# Reading the interface of a minibinder for an iron transport protein

The target is an iron complex transport system ATP-binding protein from Balneolaceae, or possibly one domain of it.

Target sequence: MDNRDQQPPVLQFHDVTAYRNDTKVMDQFSMTINPREHTAIVGPNGSGKSTFIQLLTHQLHPLAPEGDTPPIRVFGKDRWIVSELRKRIGIISSDLESEIRHNLNHGRLSGSEVVLTGFFSSMQLFGHHRITDAMKHKASRTLASIDAAHLKDRRFNRMSAGEARRVLIARALVTSPEVLVLDEPTTALDLVARERCLQHIRNIARQGTTVLIVTHHLEEVFPEVTNVILLKEGRAAFSGPKKEVLTSDKLSSVYDHPLELYFRNGTPRIELDIS

Starting binder, 94 residues: MEEGFIYIKLEFVKKKVEKYEEELESAKKFKSEYLGFYEALLEHIRDLIEYLEERLERGAEDPEEIREILERLEKLQEEVRKLGEKYEKKRKRR

A model of the two together, with the target as the first chain:
Amino acid sequence: MDNRDQQPPVLQFHDVTAYRNDTKVMDQFSMTINPREHTAIVGPNGSGKSTFIQLLTHQLHPLAPEGDTPPIRVFGKDRWIVSELRKRIGIISSDLESEIRHNLNHGRLSGSEVVLTGFFSSMQLFGHHRITDAMKHKASRTLASIDAAHLKDRRFNRMSAGEARRVLIARALVTSPEVLVLDEPTTALDLVARERCLQHIRNIARQGTTVLIVTHHLEEVFPEVTNVILLKEGRAAFSGPKKEVLTSDKLSSVYDHPLELYFRNGTPRIELDIS
Amino acid sequence: MEEGFIYIKLEFVKKKVEKYEEELESAKKFKSEYLGFYEALLEHIRDLIEYLEERLERGAEDPEEIREILERLEKLQEEVRKLGEKYEKKRKRR
Repeated sequence: MDNRDQQPPVLQFHDVTAYRNDTKVMDQFSMTINPREHTAIVGPNGSGKSTFIQLLTHQLHPLAPEGDTPPIRVFGKDRWIVSELRKRIGIISSDLESEIRHNLNHGRLSGSEVVLTGFFSSMQLFGHHRITDAMKHKASRTLASIDAAHLKDRRFNRMSAGEARRVLIARALVTSPEVLVLDEPTTALDLVARERCLQHIRNIARQGTTVLIVTHHLEEVFPEVTNVILLKEGRAAFSGPKKEVLTSDKLSSVYDHPLELYFRNGTPRIELDIS
Repeated sequence: MEEGFIYIKLEFVKKKVEKYEEELESAKKFKSEYLGFYEALLEHIRDLIEYLEERLERGAEDPEEIREILERLEKLQEEVRKLGEKYEKKRKRR
């Protein structure tokens, strides 16, 4: 018997509405992700992608729900100790690379030091925390697992975008999380670096880590993704199995422009009808 | 055990504190009862407080600026704790 039938969903949003200042940025958004249900949240800029990440990381509060159902549950619970949650969910936000380059030790952290910060909060770094030999060994193994062992002593601010991205993925994986959340993980990468990054993400998914990609680039919806949510104006305009959701008509509706969907090497691509 | 200390630019720390203050005020305005939010915010505030106290112990360049940030965080921490307790009691009555 597969024990997955008894596991709670990894993540549940229930009619989540949220405001930033006086602007509604999420509007009755619902979703459920089960273990190993690799999911892509896709939409144009301004559709709610960053809002979703901020809600998940407790940077933005949801409105009080109608009734007694909590707005957000993670692993079936609506209350968490963040340090425990960090061990089970690895998150790469779109701002993380810049934060490390500009705000932490003047960007002089080595690759291994960046990975070690994954055991702690983004603001709770080495300080009074004990860094054990086990943690150092785990950081080294994690870097090696994504072809980044040679970066362990390199200054983060001296890395290429592709190199930095692999170190950030290692940082998110260092606690062996059950879930990896990726906010536009191939942004600013050239074609070859992007394909290498996606191949590492695909391997992570195939090895059993549940992957959630938040993106406006359809090429990041890799073949192992089975579930897709199309965001529009803070709502889940369409959601469900990838084959049912990724259609030219639904994409055209979400992006407000005639679009034609095609597939290349198992990944979706779109073509604009310019005239 | 290897000692490593990462210096965080104080301007970045101040921006984090400002964001926490703004989001708490928003949560009060909208009467957010999601206890997970308040518990996470308390942990983030505690992490910053511990970091800044460690920085003072190590001989910070501008200890008065750090102490001012600590006062803001301690005030914020107490506000968040009280609001979380208020909603915890309200949830139990249901």

The site consists mostly of target loops, including H58 to L63, D78 to I81 and M123 to H128, with the region around N103 and a few helix and strand residues. The binder meets it with an N-terminal loop, three helices and the loop between helices 1 and 2.

All structures and binding effects here come from computer modelling rather than measurement. Each round alters the best design so far, called the reference, and is compared with it. Changed positions always belong to the binder.

## Round 1: F12Y/E88I

Let's talk about F12Y/E88I. The pair is predicted to hurt binding badly. In helix 1, F12 lies against target E99, N103 and M123, whereas Y12 keeps only N103. In helix 3, uncharged I88 cannot form the salt bridge that E88 makes with target R79. Either loss could matter, and the starting design remains the reference.

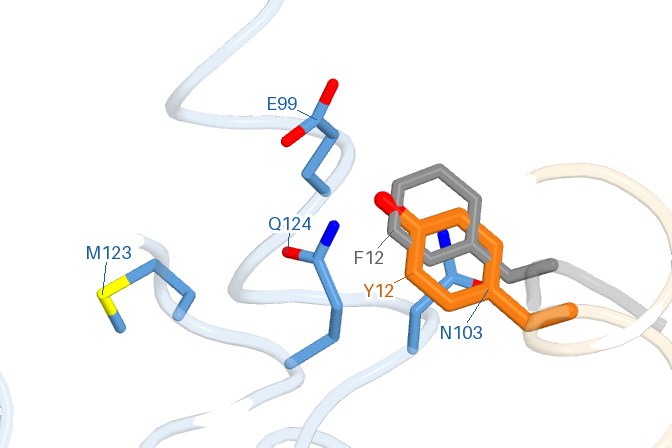
F12Y near target E99, N103 and M123, with the old side chain in gray, the new one in orange and target residues in blue. Only one of the repeated predictions is pictured each time, with dashes for its possible hydrogen bonds; the description keeps to bonds found in a majority of the models.

## Round 2: E23Y/A40W

Predicted binding by the E23Y/A40W variant trails the reference by a wide margin. E23, in helix 1, rests on target L60 and hydrogen-bonds to the backbone and side chain of H61; Y23 contacts Q59 instead. In helix 2, W40 adds target V82 to alanine's contact with H58. The binder shifts, perhaps to accommodate the larger rings, and loses several N-terminal contacts.

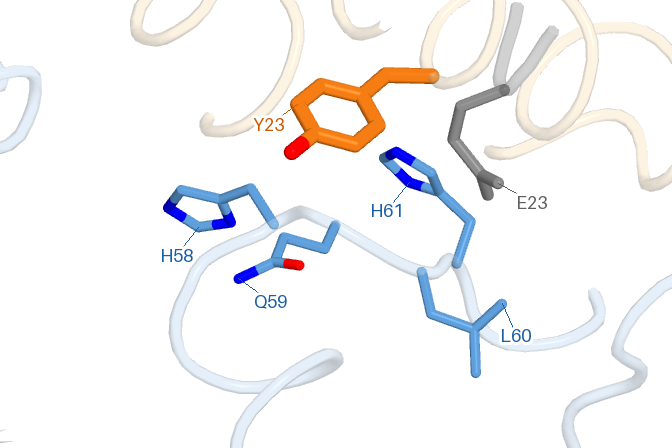
E23Y beside target Q59, L60 and H61.

## Round 3: S32P

For the S32P variant, the computed affinity declines steeply. S32, in the loop after helix 1, donates a hydrogen bond to the backbone of target P62. Proline still touches H61 but has no donor, and it restricts the backbone. Binder Y34 also loses its bond to target I72, suggesting that serine helps position the whole loop.

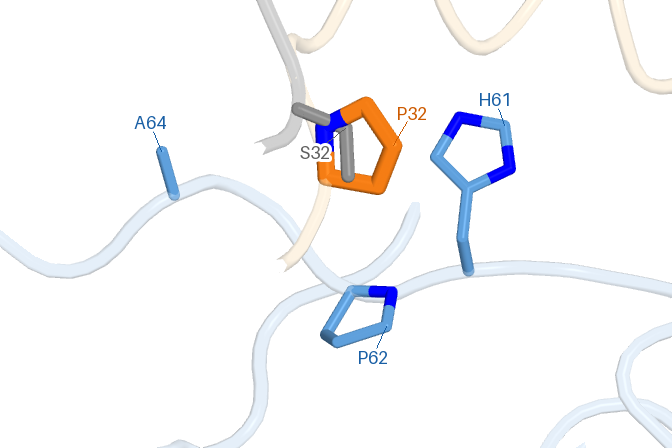
S32P with target H61 and P62.

## Round 4: F30L/E50K

Swapped into the reference, F30L/E50K severely impairs modelled binding. F30, in helix 1, lies against target Y19 and L63, while the smaller leucine meets H61 instead. In helix 2, E50 only grazes target Q124 and H128, and K50 settles against H128. The binder moves, pulling its I8 and K16 off target M123. Neither change can be blamed individually.

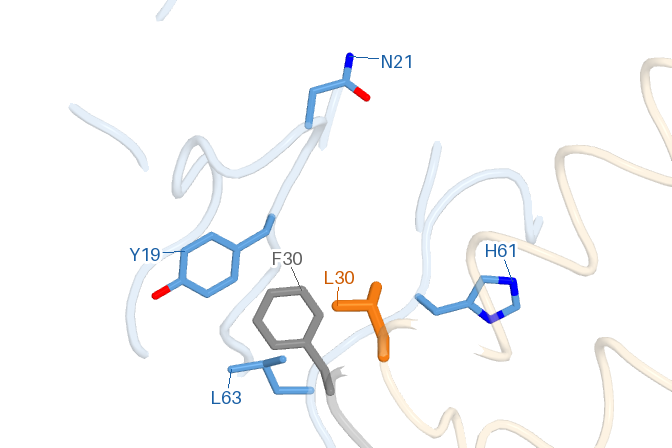
F30L among target Y19, H61 and L63.

## Round 5: F30M

Let's talk about F30M, which is expected to hurt binding. Methionine retains both target partners, Y19 and L63, yet binder E23 and S32 lose their hydrogen bonds to the target backbone. A flexible chain may brace this region less well than a flat, rigid ring.

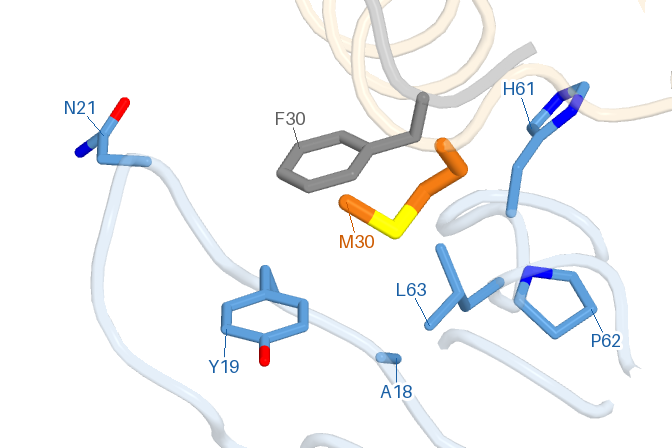
F30M next to target Y19 and L63.

## Round 6: F37I

Binding by the F37I variant falls far short of the reference in the prediction. F37, in helix 2, covers target L60 and H61. The shorter, branched isoleucine touches H61 and P62, and binder E23 loses its hold on L60 and H61. The ring probably supports its neighbors' contacts as well as making its own.

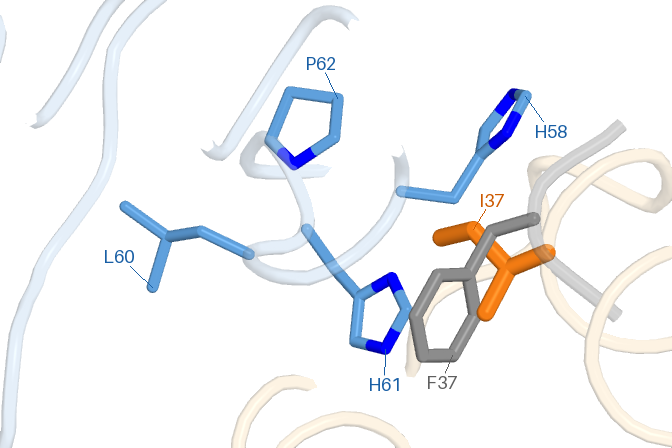
F37I facing target L60, H61 and P62.

## Round 7: F5I

For the F5I variant, predicted affinity holds steady. F5, in the N-terminal loop, rests on target G127, which isoleucine hardly reaches. The salt bridge from binder R94 to target D68 also disappears, so neither contact seems essential. With no gain, the reference keeps F5.

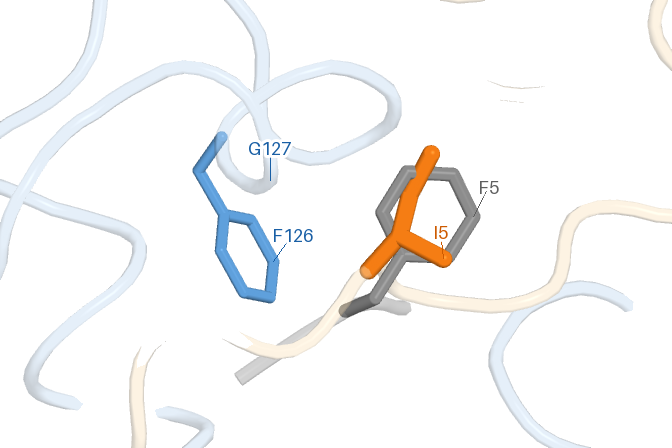
F5I near target F126 and G127.

## Round 8: E88Y

Swapped into the reference, E88Y sharply impairs predicted binding. Tyrosine merely brushes target R79, where glutamate forms a salt bridge, and binder Y34 and F37 each lose a contact. This single change suggests that the charge pair matters, and that its loss may have contributed in round 1.

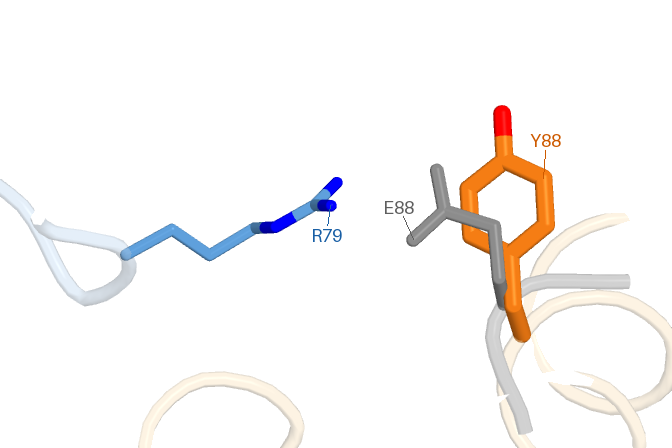
E88Y opposite target R79.

## Round 9: F5D/Y34I

Let's talk about F5D/Y34I. In the model, it hurts binding greatly. D5 leaves target G127 and only skims N105. Loop residue Y34 spans target P62, P71, I72 and D78 and hydrogen-bonds to the I72 backbone; isoleucine retains just the two prolines. Losing tyrosine's reach and hydroxyl is a plausible cause, but the new charge at position 5 could also contribute.

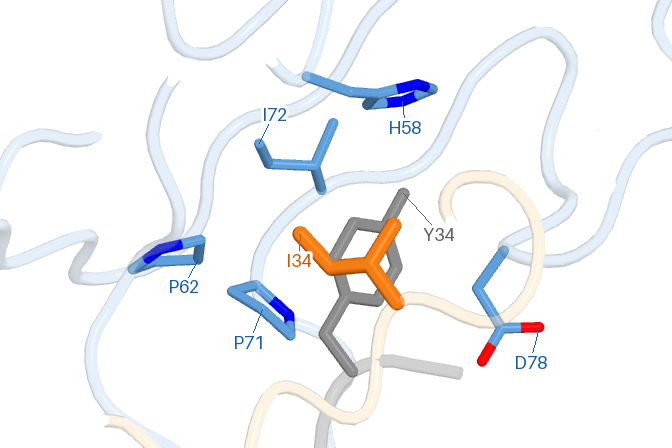
Y34I among target P62, P71, I72 and D78.

## Round 10: S32N/E88D

Computed binding by the S32N/E88D variant trails that of the reference. Asparagine preserves the hydrogen bond to the target P62 backbone but no longer rests on H61. Aspartate keeps the negative charge at position 88 yet, one carbon shorter, finds no stable partner. Keeping the functional character may not suffice when the geometry differs.

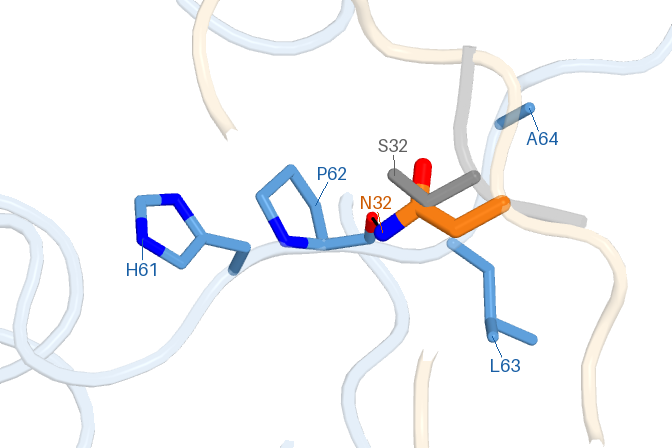
S32N alongside target H61 and P62.

## Round 11: S26N/F37E

For the S26N/F37E variant, modelled affinity declines markedly. Position 26, in helix 1, makes only glancing contacts with either side chain. E37 hydrogen-bonds to target H58 and H61 but gives up L60, and binder E23 again comes away from L60 and H61. The new polar bonds apparently cannot replace a ring, though S26N may share responsibility.

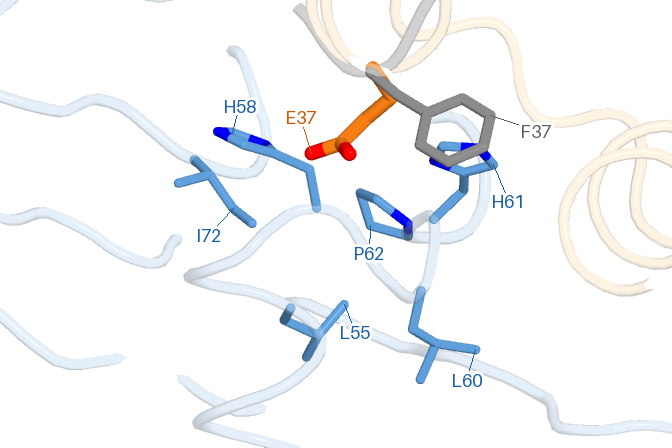
F37E with target H58, L60, H61 and P62.

## Round 12: E50Y/E88D

Swapped into the reference, E50Y/E88D is predicted to impair binding heavily. Y50 leans on target H128, and this time D88 does form the salt bridge with R79. The binder nevertheless shifts, and its I6, Y7 and I8 each lose a contact. Round 4 also pairs closer H128 contact with a shift, although neither round isolates position 50.

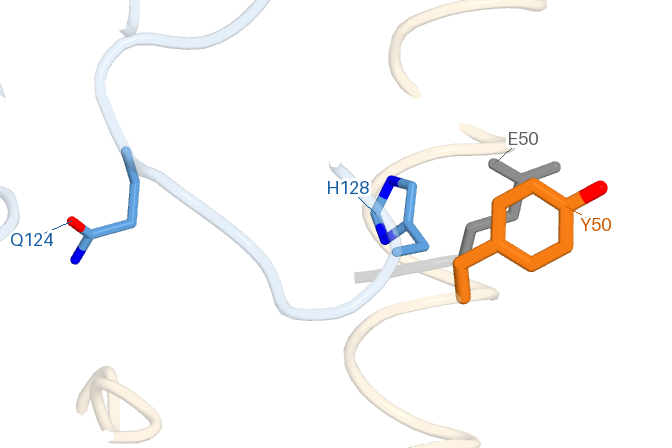
E50Y near target Q124 and H128.

## Round 13: F37W

Let's talk about F37W. It is predicted to help binding. Tryptophan keeps the contact with target H61, trades L60 for H58 and hydrogen-bonds to the H58 backbone. Binder H44 also gains a bond to target H58. The indole likely suits this spot because it combines a broad aromatic face with an NH donor. This variant becomes the reference.

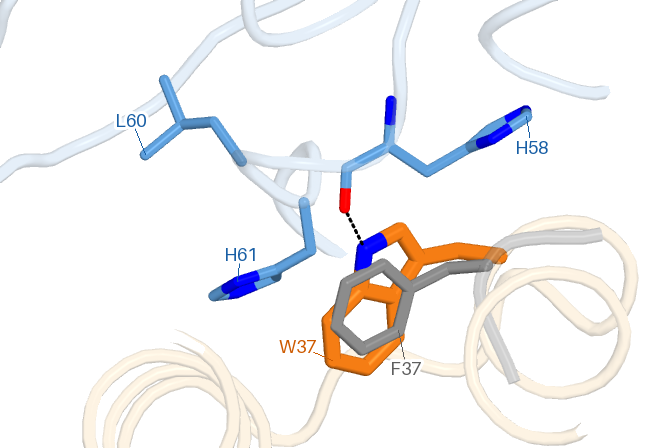
F37W beside target H58, L60 and H61.

## Round 14: W37S/R58H

Expected binding by the W37S/R58H variant lags far behind the new reference. Serine touches only target H61, giving up both the packing and the bond at target H58, and binder E23 loosens. The binder's own R58, in helix 2, scarcely reaches target G127, and histidine there makes no lasting contact. Removing the ring is the likelier cause, in line with round 6.

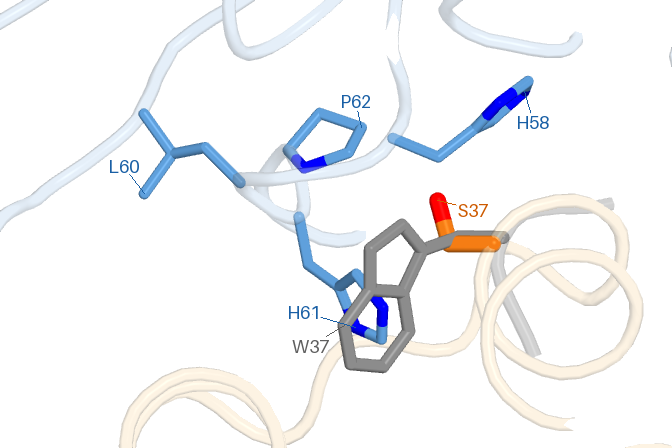
W37S facing target H58, L60 and H61.

## Round 15: E39D/D47N

For the E39D/D47N variant, predicted affinity improves. Both positions lie in helix 2. D39 keeps the salt bridge to target R79 without glutamate's packing. D47 rests on target Q124 and hydrogen-bonds to it, whereas neutral N47 only brushes S121, M123 and Q124. Binder W37 gains contact with target L60, but the contacts do not clearly explain the improvement. Both changes join W37 in the reference.

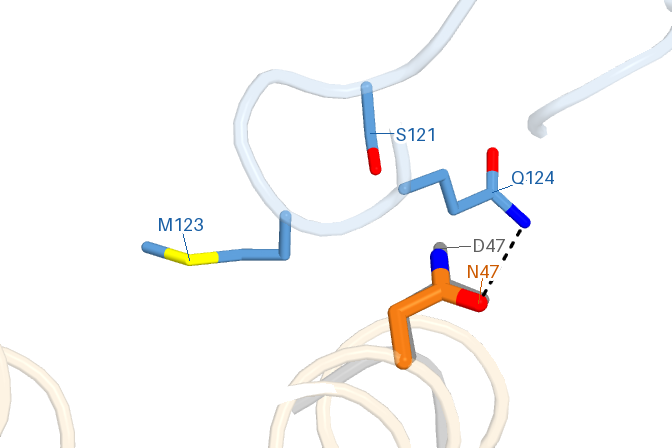
D47N near target S121, M123 and Q124.

## Round 16: F30Y

Swapped into the reference, F30Y leaves computed binding essentially unaltered. Tyrosine stays against target Y19 and L63 and adds a hydrogen bond to D22, while binder I8 loses target F126. Set beside the methionine result, this suggests that the ring matters and the hydroxyl is optional. F30 stays.

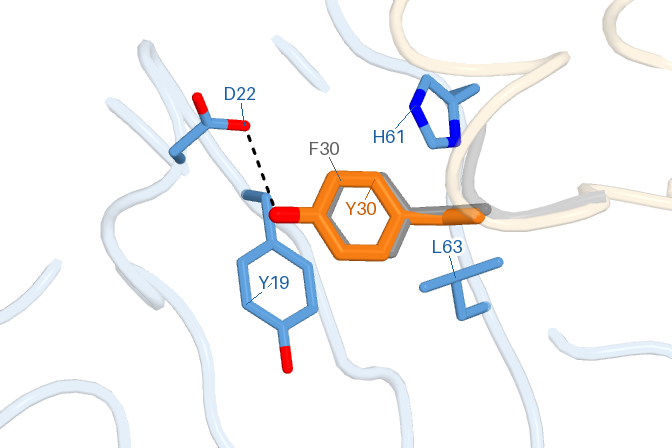
F30Y with target Y19, D22 and L63.

## Round 17: K9P/A27L

Let's talk about K9P/A27L, which is predicted to hurt binding considerably. K9, in the N-terminal loop, forms a backbone-to-backbone hydrogen bond with target N103; this disappears with proline, which lacks an amide hydrogen. In helix 1, L27 stays against target H61 and gains a backbone bond to it, but binder E23 loses both of its own bonds there, perhaps through crowding. Either change could be responsible, and neither is kept.

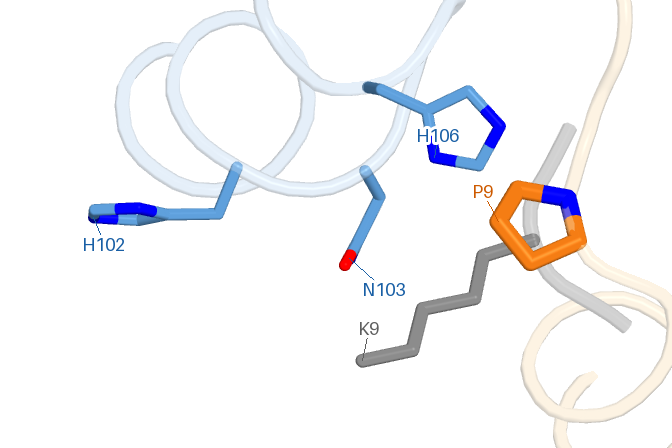
K9P beside target H102, N103 and H106.

## The overall best design

The best design carries F37W/E39D/D47N. Its predicted binding is far better than the starting design's, and its interface is modelled with confidence.

Final sequence: MEEGFIYIKLEFVKKKVEKYEEELESAKKFKSEYLGWYDALLEHIRNLIEYLEERLERGAEDPEEIREILERLEKLQEEVRKLGEKYEKKRKRR

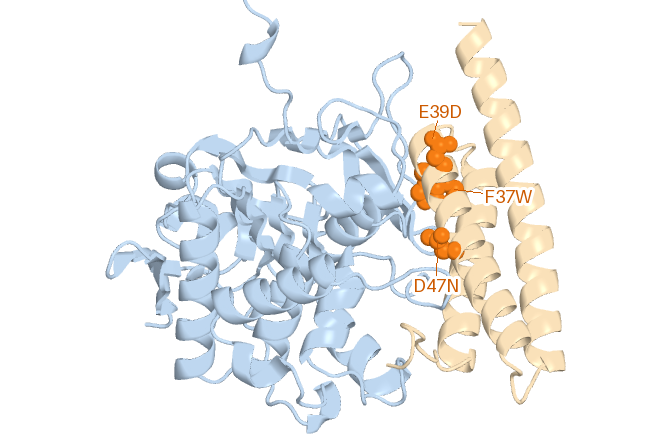
The final complex, with the target in pale blue, the binder in pale orange and the side chains that differ from the start as orange spheres.

## What this target wants from a binder

The predictions favor a close fit around target H58 to L63. Binder position 37 does best with tryptophan, offering both a large ring and a hydrogen-bond donor, and position 30 with phenylalanine or tyrosine against target Y19 and L63. They also favor keeping the hydrogen bonds of binder E23 to H61, S32 to P62 and Y34 to I72, although only serine's role is tested by a single change.

At target R79, the modelled preference is for acidic partners: glutamate at binder position 88 and aspartate at 39, the latter supported only in combination with N47. At the N-terminal end, the favored designs keep binder I6 and I8 against target L104 and nearby hydrophobic residues, and backbone bonds from binder Y7 and K9 to target N105 and N103. Position 5 tolerates isoleucine.

The predictions argue against nonaromatic residues at 30 and 37, proline at 32 and loss of the charge at 88. More tentatively, they discourage proline at 9 and larger side chains at 27, 40 and 50, where added bulk accompanies lost contacts elsewhere.